Designing a minibinder against a histidine phosphatase family protein

A protein surface made largely of loops poses an awkward chemical problem. Nonpolar side chains lie among charges and exposed backbone groups, and a binder that covers them must make up for the water it displaces. Our example is a histidine phosphatase family protein from an unclassified Phenylobacterium, paired with a helical minibinder of 73 residues. All structures and outcomes here are predictions from a model, and none has been checked by experiment.

The target sequence is: MLILVKHGAPYLAAGTPPSHWTLAAEGREQAERIAGRLMRFSPTAVVSSLEAKAVETAAVLAGAFGVAAERDAGLGEQQNDTGPFTDAAAFQAAVEQMFLRPREVVMGEESADEAHARFSGALDRQVAAHPSQTLVVVTHGRVMSLWASQRFGFAPMPFWRGLKLGAALVVASDADWELIEP

The starting binder is: HLVAAFAELLAEILELDEGIALDFLDWLQANFKYMSPEEKEQVEKIFEEYNKRQKEEEDEESSSRRRRRRRRR

Backbone model:
Amino acid sequence: MLILVKHGAPYLAAGTPPSHWTLAAEGREQAERIAGRLMRFSPTAVVSSLEAKAVETAAVLAGAFGVAAERDAGLGEQQNDTGPFTDAAAFQAAVEQMFLRPREVVMGEESADEAHARFSGALDRQVAAHPSQTLVVVTHGRVMSLWASQRFGFAPMPFWRGLKLGAALVVASDADWELIEP
Amino acid sequence: HLVAAFAELLAEILELDEGIALDFLDWLQANFKYMSPEEKEQVEKIFEEYNKRQKEEEDEESSSRRRRRRRRR
């Protein structure tokens, strides 16, 4: 069984790179609530992306499940480290265009196809490294939406817009999945 | 020229779903080093106001928890 968790809410620290932002109090509460909801699946492994907010979310989950947390750089968000400053409307439009034109680098440094291939490759490696286990993966909204939309055959933009912080996508099979909110 | 006025940008952020707003704020900080001094100042004010709202929400939750504790028997 595979479970994808979106990281909890970070504390926004001015002058600190976003990759170093830790969880806010609300983010820790989201992680604690989703951990409680996932207990019935008996998770035995936890892995995260390298960003501090994902690492800290994974630490809360791993503590609740009584396991160690691991990290994998391939589980990171769609790479968007360079580019011109935009407003919120332009950001959302860029994300939608990234979904609509998956072969082009519409925003940042990765196309949707490149981000999907990287993320899917990392997931496949982690699943193979944890055979017959219930694996929890702490990651980010755009890559979760790309993976889930392609695997289950739905539009990524509505899924991305509705994906709450701390939400868990529980995957038993290609036909048996559910989204659980914290 | 890509940065809206502070009031307009803050209004856009507050109208977004929380997950989208934080994803956009994460992107703003990732691109901070490429911004003009005016844009940097605007982004810093946005982060300060957003954190302030979270602090106000935390204070309300503390008051609510305190009232619930008083009613326990």
């Amino acid at each position: 069984m595979l479970i994808l968790v979106k990281h909890g809410a970070p504390y926004l620290a001015a002058g600190t790179p976003p990759s170093h932002w830790t969880l806010a109090a609300e983010g820790r509460e989201q992680a604690e609530r989703i951990a409680g909801r996932l207990m019935r699946f008996s998770p035995t492994a936890v892995v995260s992306s390298l960003e501090a907010k994902a690492v800290e979310t994974a630490a809360v989950l791993a503590g609740a499940f009584g396991v160690a947390a691991e990290r994998d750089a391939g589980l990171g968000e769609q790479q968007n480290d360079t580019g011109p400053f935009t407003d919120a409307a332009a950001f959302q439009a860029a994300v939608e265009q990234m979904f609509l034109r998956p072969r082009e680098v519409v925003m940042g440094e990765e196309s949707a196809d490149e981000a999907h291939a990287r993320f899917s490759g990392a997931l496949d490696r982690q699943v193979a490294a944890h055979p017959s286990q219930t694996l929890v993966v702490v990651t980010h909204g755009r890559v979760m939406s790309l993976w889930a939309s392609q695997r289950f055959g739905f539009a990524p933009m509505p899924f991305w817009r509705g994906l709450k912080l701390g939400a868990a996508l529980v995957v038993a099979s290609d036909a048996d999945w559910e989204l659980i909110e914290p | 020229h890509l940065v809206a006025a502070f009031a307009e940008l803050l209004a856009e952020i507050l109208e977004l779903d929380e997950g989208i707003a934080l994803d956009f704020l994460d992107w703003l900080q990732a691109n901070f080093k490429y911004m003009s001094p005016e844009e940097k100042e605007q982004v810093e004010k946005i982060f300060e106001e957003y954190n302030k709202r979270q602090k106000e929400e935390e204070d309300e939750e503390s008051s609510s928890r305190r009232r619930r504790r008083r009613r326990r028997r």

The start has no reliably predicted binding position. It serves as the initial running best, the design to which substitutions are made and against which each result is judged.

Q29F in the binder's second helix, together with E57R in its third, scores about level with the running best. An amide becomes an aromatic ring and a charge is reversed, but the binder still finds no definite place on the target. Neither substitution is kept.

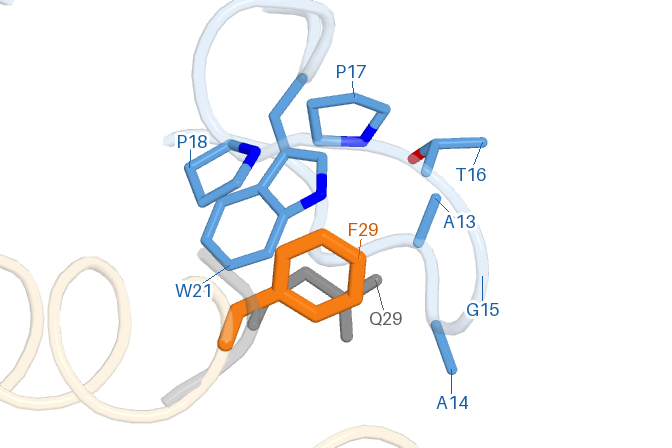
Q29F near target Ala13 through Pro18 and Trp21, with the old side chain gray, the new one orange and target residues blue. In every panel, a dashed line is a polar contact in that particular model; the text follows the consensus of the predictions, so the two can differ.

M35A, in the loop after the second helix, also leaves the score essentially unchanged. Trimming a flexible nonpolar side chain to a methyl group yields no settled complex, so Met35 stays.

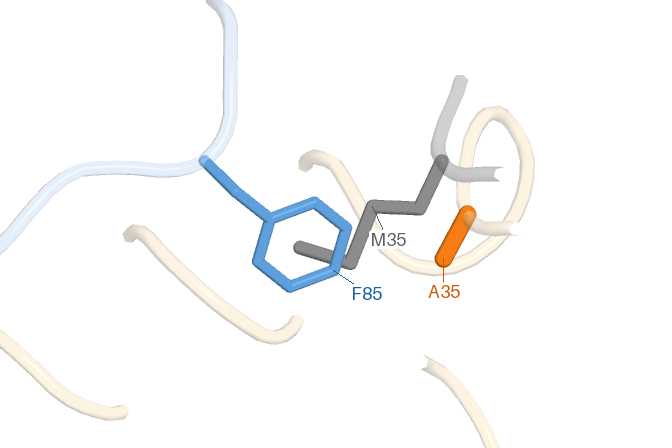
M35A with target Phe85.

With Q54E in the third helix, the design scores neither above nor below the running best. It adds negative charge with little change of shape, and placement remains uncertain. Gln54 is retained.

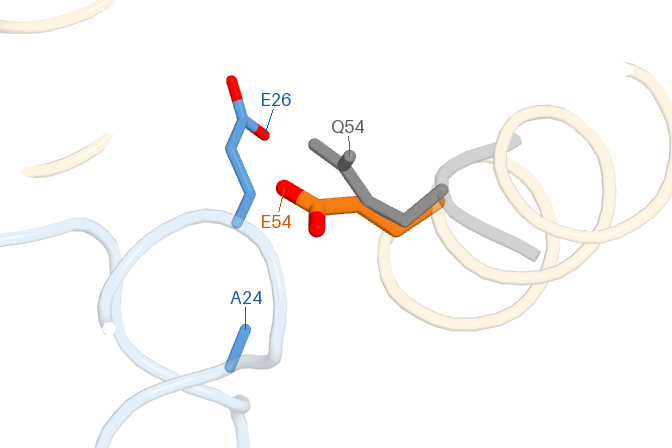
Q54E with target Ala24 and Glu26.

L22M in the second helix comes out about even. A branched hydrophobic side chain gives way to a more flexible one, again without a dependable binding mode, and Leu22 stays. Ties between such unsettled designs say little about what a position would need in a formed interface.

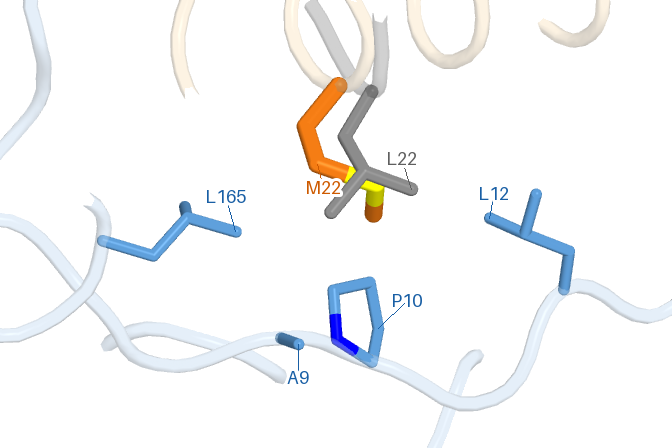
L22M with target Ala9, Pro10, Leu12 and Leu165.

E58F in the third helix scores above the running best. The binder now has a credible placement, with Phe58 lying against target Ala25, Glu26 and Glu29. A glutamate there would face two acids, whereas phenylalanine can cover the alanine and the nonpolar stems of the glutamates without repulsion. This plausibly explains the gain, and the design becomes the running best.

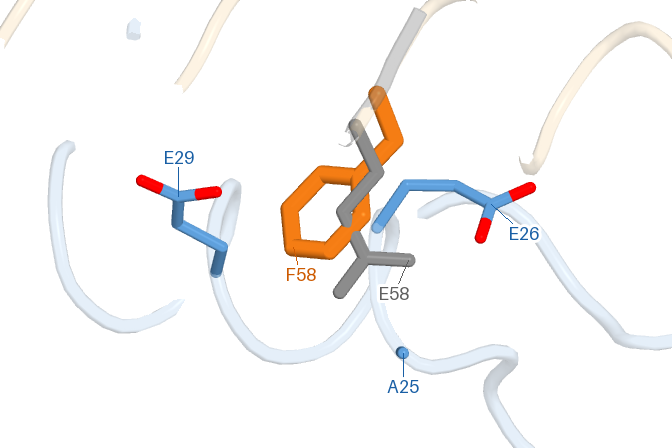
E58F with target Ala25, Glu26 and Glu29, the old binder superimposed on the new pose.

Combining E12I in the first helix with F58N gives a score far below the running best. Binder Glu12 had hydrogen-bonded to the backbone of target Ala88 and Ala89, which an isoleucine side chain cannot do, and asparagine offers little of the nonpolar surface of Phe58. The defined placement disappears. Either loss could be responsible, and both substitutions are discarded.

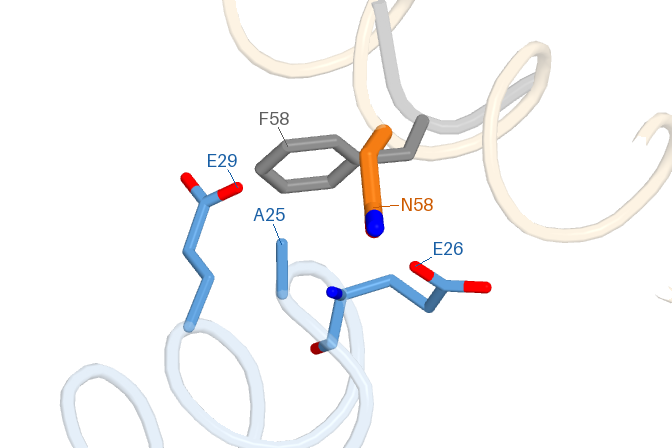
F58N with target Ala25, Glu26 and Glu29, the variant superimposed on the earlier design's pose.

W27Y in the second helix and F47L in the third together score far above the running best. Binder Trp27 lay against target Thr86 and Phe91. Tyrosine keeps those contacts, reaches Asn80 and Gly83, and hydrogen-bonds to the backbone of Pro84. Leu47 occupies the same target patch as Phe47 did: Leu12, Ala14 and Trp21.

Elsewhere, binder Leu22 gains contact with target Leu12, binder Ala30 with target Pro18, and binder Asn31 bonds to the target's Thr82 backbone, while binder Phe32 leaves target Gly15. A ring tipped with a hydroxyl seems well suited to a loop with exposed backbone, but the credit cannot be divided between the two substitutions. Both are carried forward.

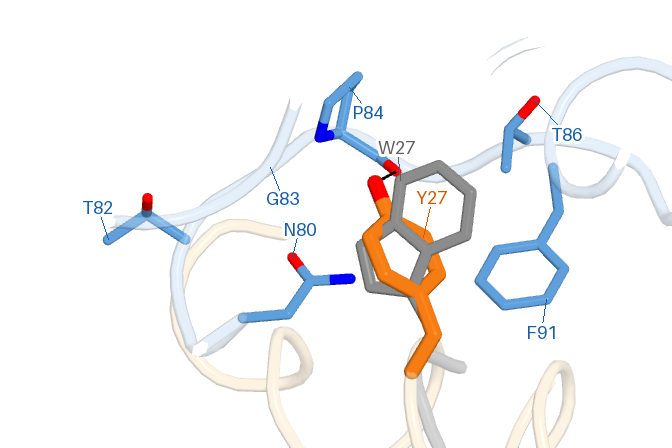
W27Y with target Asn80, Thr82, Gly83, Pro84, Thr86 and Phe91.

L9F in the first helix with I20W in the second scores far below the running best. Binder Leu9 touched target Phe85 and Asp87, but Phe9 makes no consistent contact. Trp20 keeps the target partners of Ile20 (Gln92, Trp160 and Arg161) and adds Ala88. The binder shifts, gaining contacts at target Thr16, Pro17 and Asp81 while its Glu12 loses hold of Ala88 and Ala89. The added bulk may push the binder out of register, though we cannot tell which ring is responsible. Neither is kept.

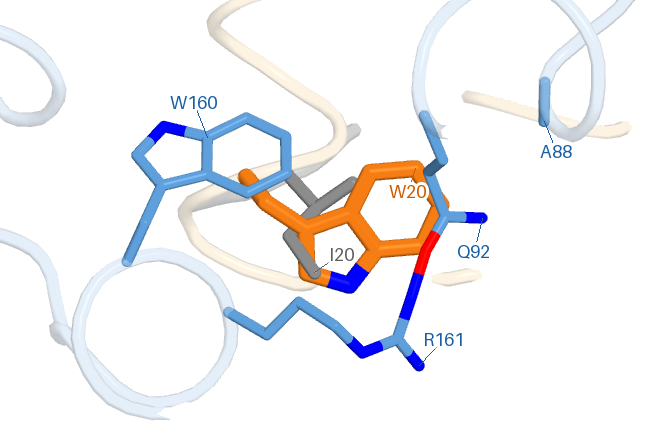
I20W with target Ala88, Gln92, Trp160 and Arg161.

E12Q scores on a par with the running best. Binder Glu12 rests on target Ala88 and bonds to the Ala89 backbone, at the price of sitting near negatively charged Asp87. Glutamine removes that repulsion and bonds to the Ala88 backbone instead. The charge therefore appears dispensable when hydrogen bonding survives. The running best keeps Glu12.

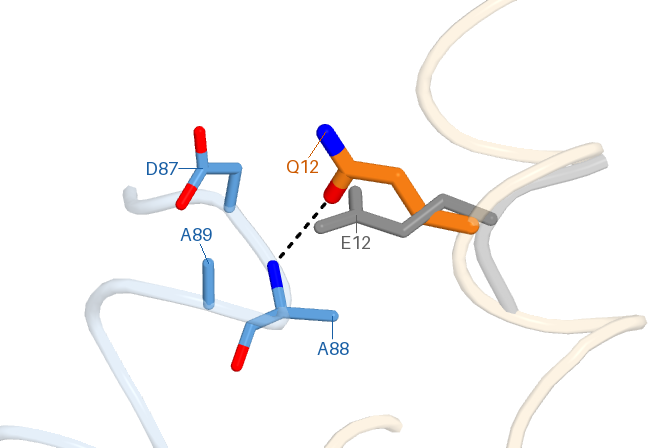
E12Q with target Asp87, Ala88 and Ala89.

E12M, by contrast, falls far below the running best. Methionine also removes the charge near target Asp87, but it is a poor partner for backbone groups, and the binder no longer docks convincingly. Taken with the glutamine and isoleucine designs, this suggests that position 12 needs a polar tip to engage the backbone at target Ala88 and Ala89. Glu12 stays.

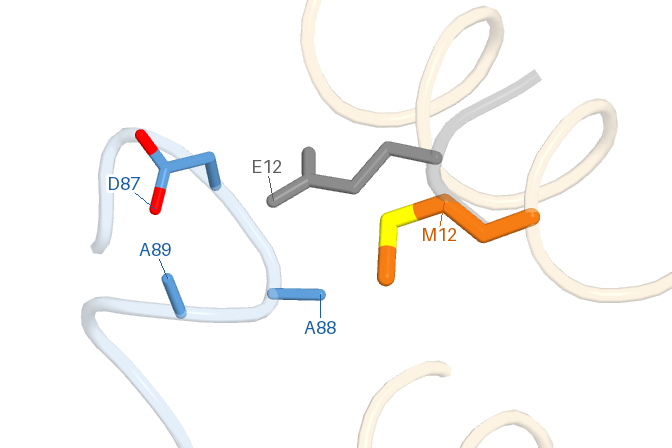
E12M with target Asp87, Ala88 and Ala89.

The pair L25D and L47K, in the second and third helices, scores far below the running best. Both binder leucines covered target Leu12, and Leu47 also met Ala14 and Trp21. With charges in their place, no reliable complex is predicted. Burying a charge against nonpolar groups is costly, which probably explains the result, although the two effects are not separated. Both leucines remain.

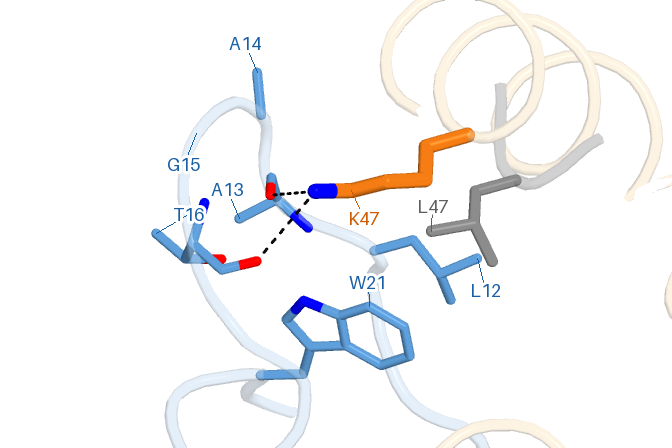
L47K with target Leu12 through Thr16 and Trp21.

A4L, in the binder's N-terminal loop, scores above the running best. Ala4 had no stable partner, whereas leucine reaches target Asp87. Its neighbours settle too: binder His1 forms a backbone-to-backbone hydrogen bond with target Phe85, binder Leu2 leans on that residue, and binder Val3 meets target Thr86. In exchange, binder Phe24 and Tyr27 give up Thr86, and binder Leu28 gives up Phe85. The benefit seems to come from laying the whole terminus along the target loop. This design becomes the running best.

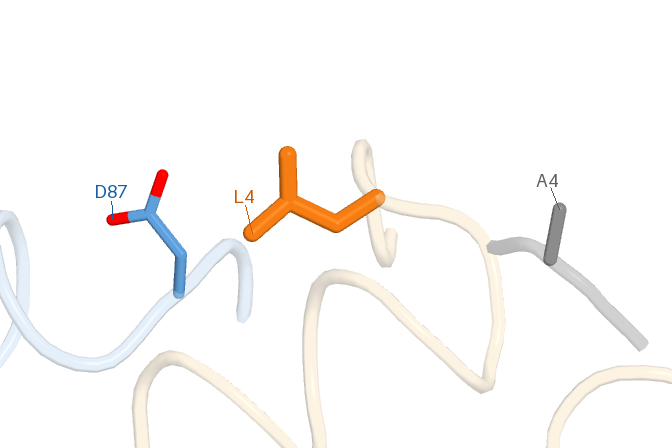
A4L with target Asp87, the old binder superimposed on the new pose.

D26S in the second helix makes no appreciable difference to the score. Binder Asp26 forms a salt bridge with target Lys53 but also lies near Glu51. Serine gives up both the attraction and the repulsion while still touching target Pro18, so the changes may cancel. A few other contacts rearrange, and Asp26 is retained.

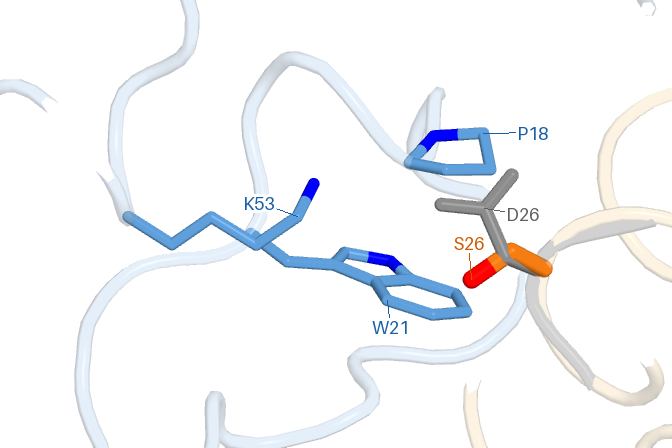
D26S with target Pro18, Trp21 and Lys53.

For Y34H, late in the second helix, the score again holds steady. Binder Tyr34 rests against target Thr82 and Phe85, which the smaller histidine only grazes. That contact appears to contribute little, and the substitution is not adopted.

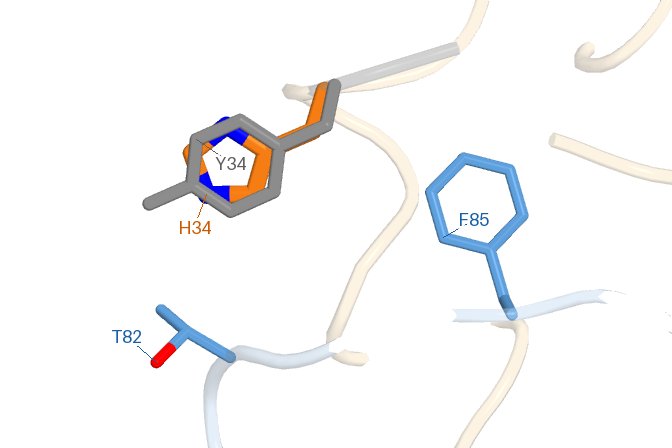
Y34H with target Thr82 and Phe85.

G19H with I20V, both in the second helix, scores about the same as the running best. Binder Gly19 only brushed target Lys6 and Leu165. Histidine bonds to the target's Arg161 backbone and lies against Arg161, Leu163, Lys164 and Leu165. The shorter Val20 keeps target Gln92 but loses Trp160 and Arg161, and the backbone bond from binder His1 disappears. Gains might be masking losses, and neither substitution is kept.

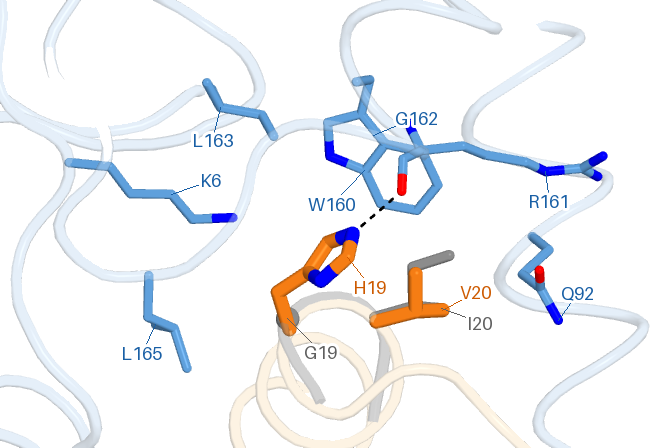
G19H and I20V with target Lys6, Gln92, Trp160 through Leu163, and Leu165.

G19H alone also ties with the running best. Histidine makes the same new contacts, while binder Asp23 loses its hydrogen bond to target Trp160. So Val20 was probably not hiding a large benefit, and additional contacts need not improve a design. Gly19 stays.

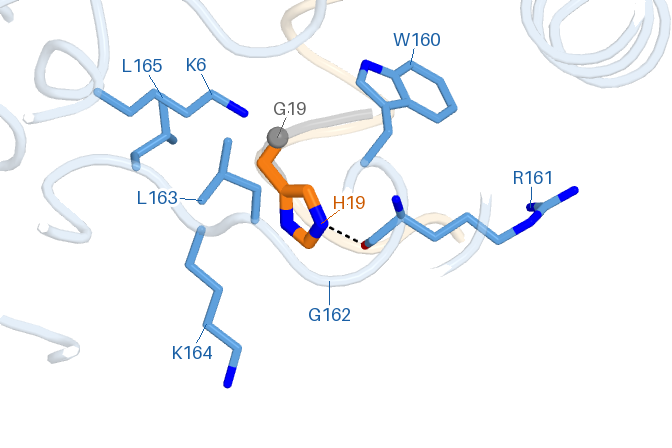
G19H with target Lys6 and Trp160 through Leu165.

The best design overall carries A4L, W27Y, F47L and E58F. It scores far above the start, and its interface is predicted with confidence.

Its sequence is: HLVLAFAELLAEILELDEGIALDFLDYLQANFKYMSPEEKEQVEKILEEYNKRQKEEFDEESSSRRRRRRRRR

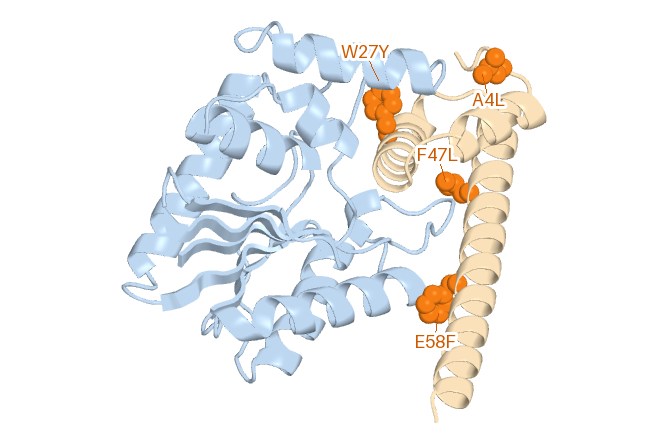
The whole final complex, with the target pale blue, the binder pale orange and side chains that differ from the start as orange spheres.

The predictions favor a binder that covers nonpolar patches and hydrogen-bonds to exposed loop backbone. Binder position 58 does best with an aromatic ring against target Ala25, Glu26 and Glu29. Along the target loop from Asn80 to Ala89, the models favor leucine at binder position 4 and a hydrogen-bonding side chain, glutamate or glutamine, at 12. They also favor Tyr27 on that loop, tested only together with Leu47, and nonpolar residues at 25 and 47 over target Leu12, with 47 extending to Ala14 and Trp21.

Binder positions 19, 26 and 34 tolerate the alternatives tried. The changes to avoid, on these predictions, are a nonpolar residue at 12, paired charges at 25 and 47, and large rings introduced together at 9 and 20.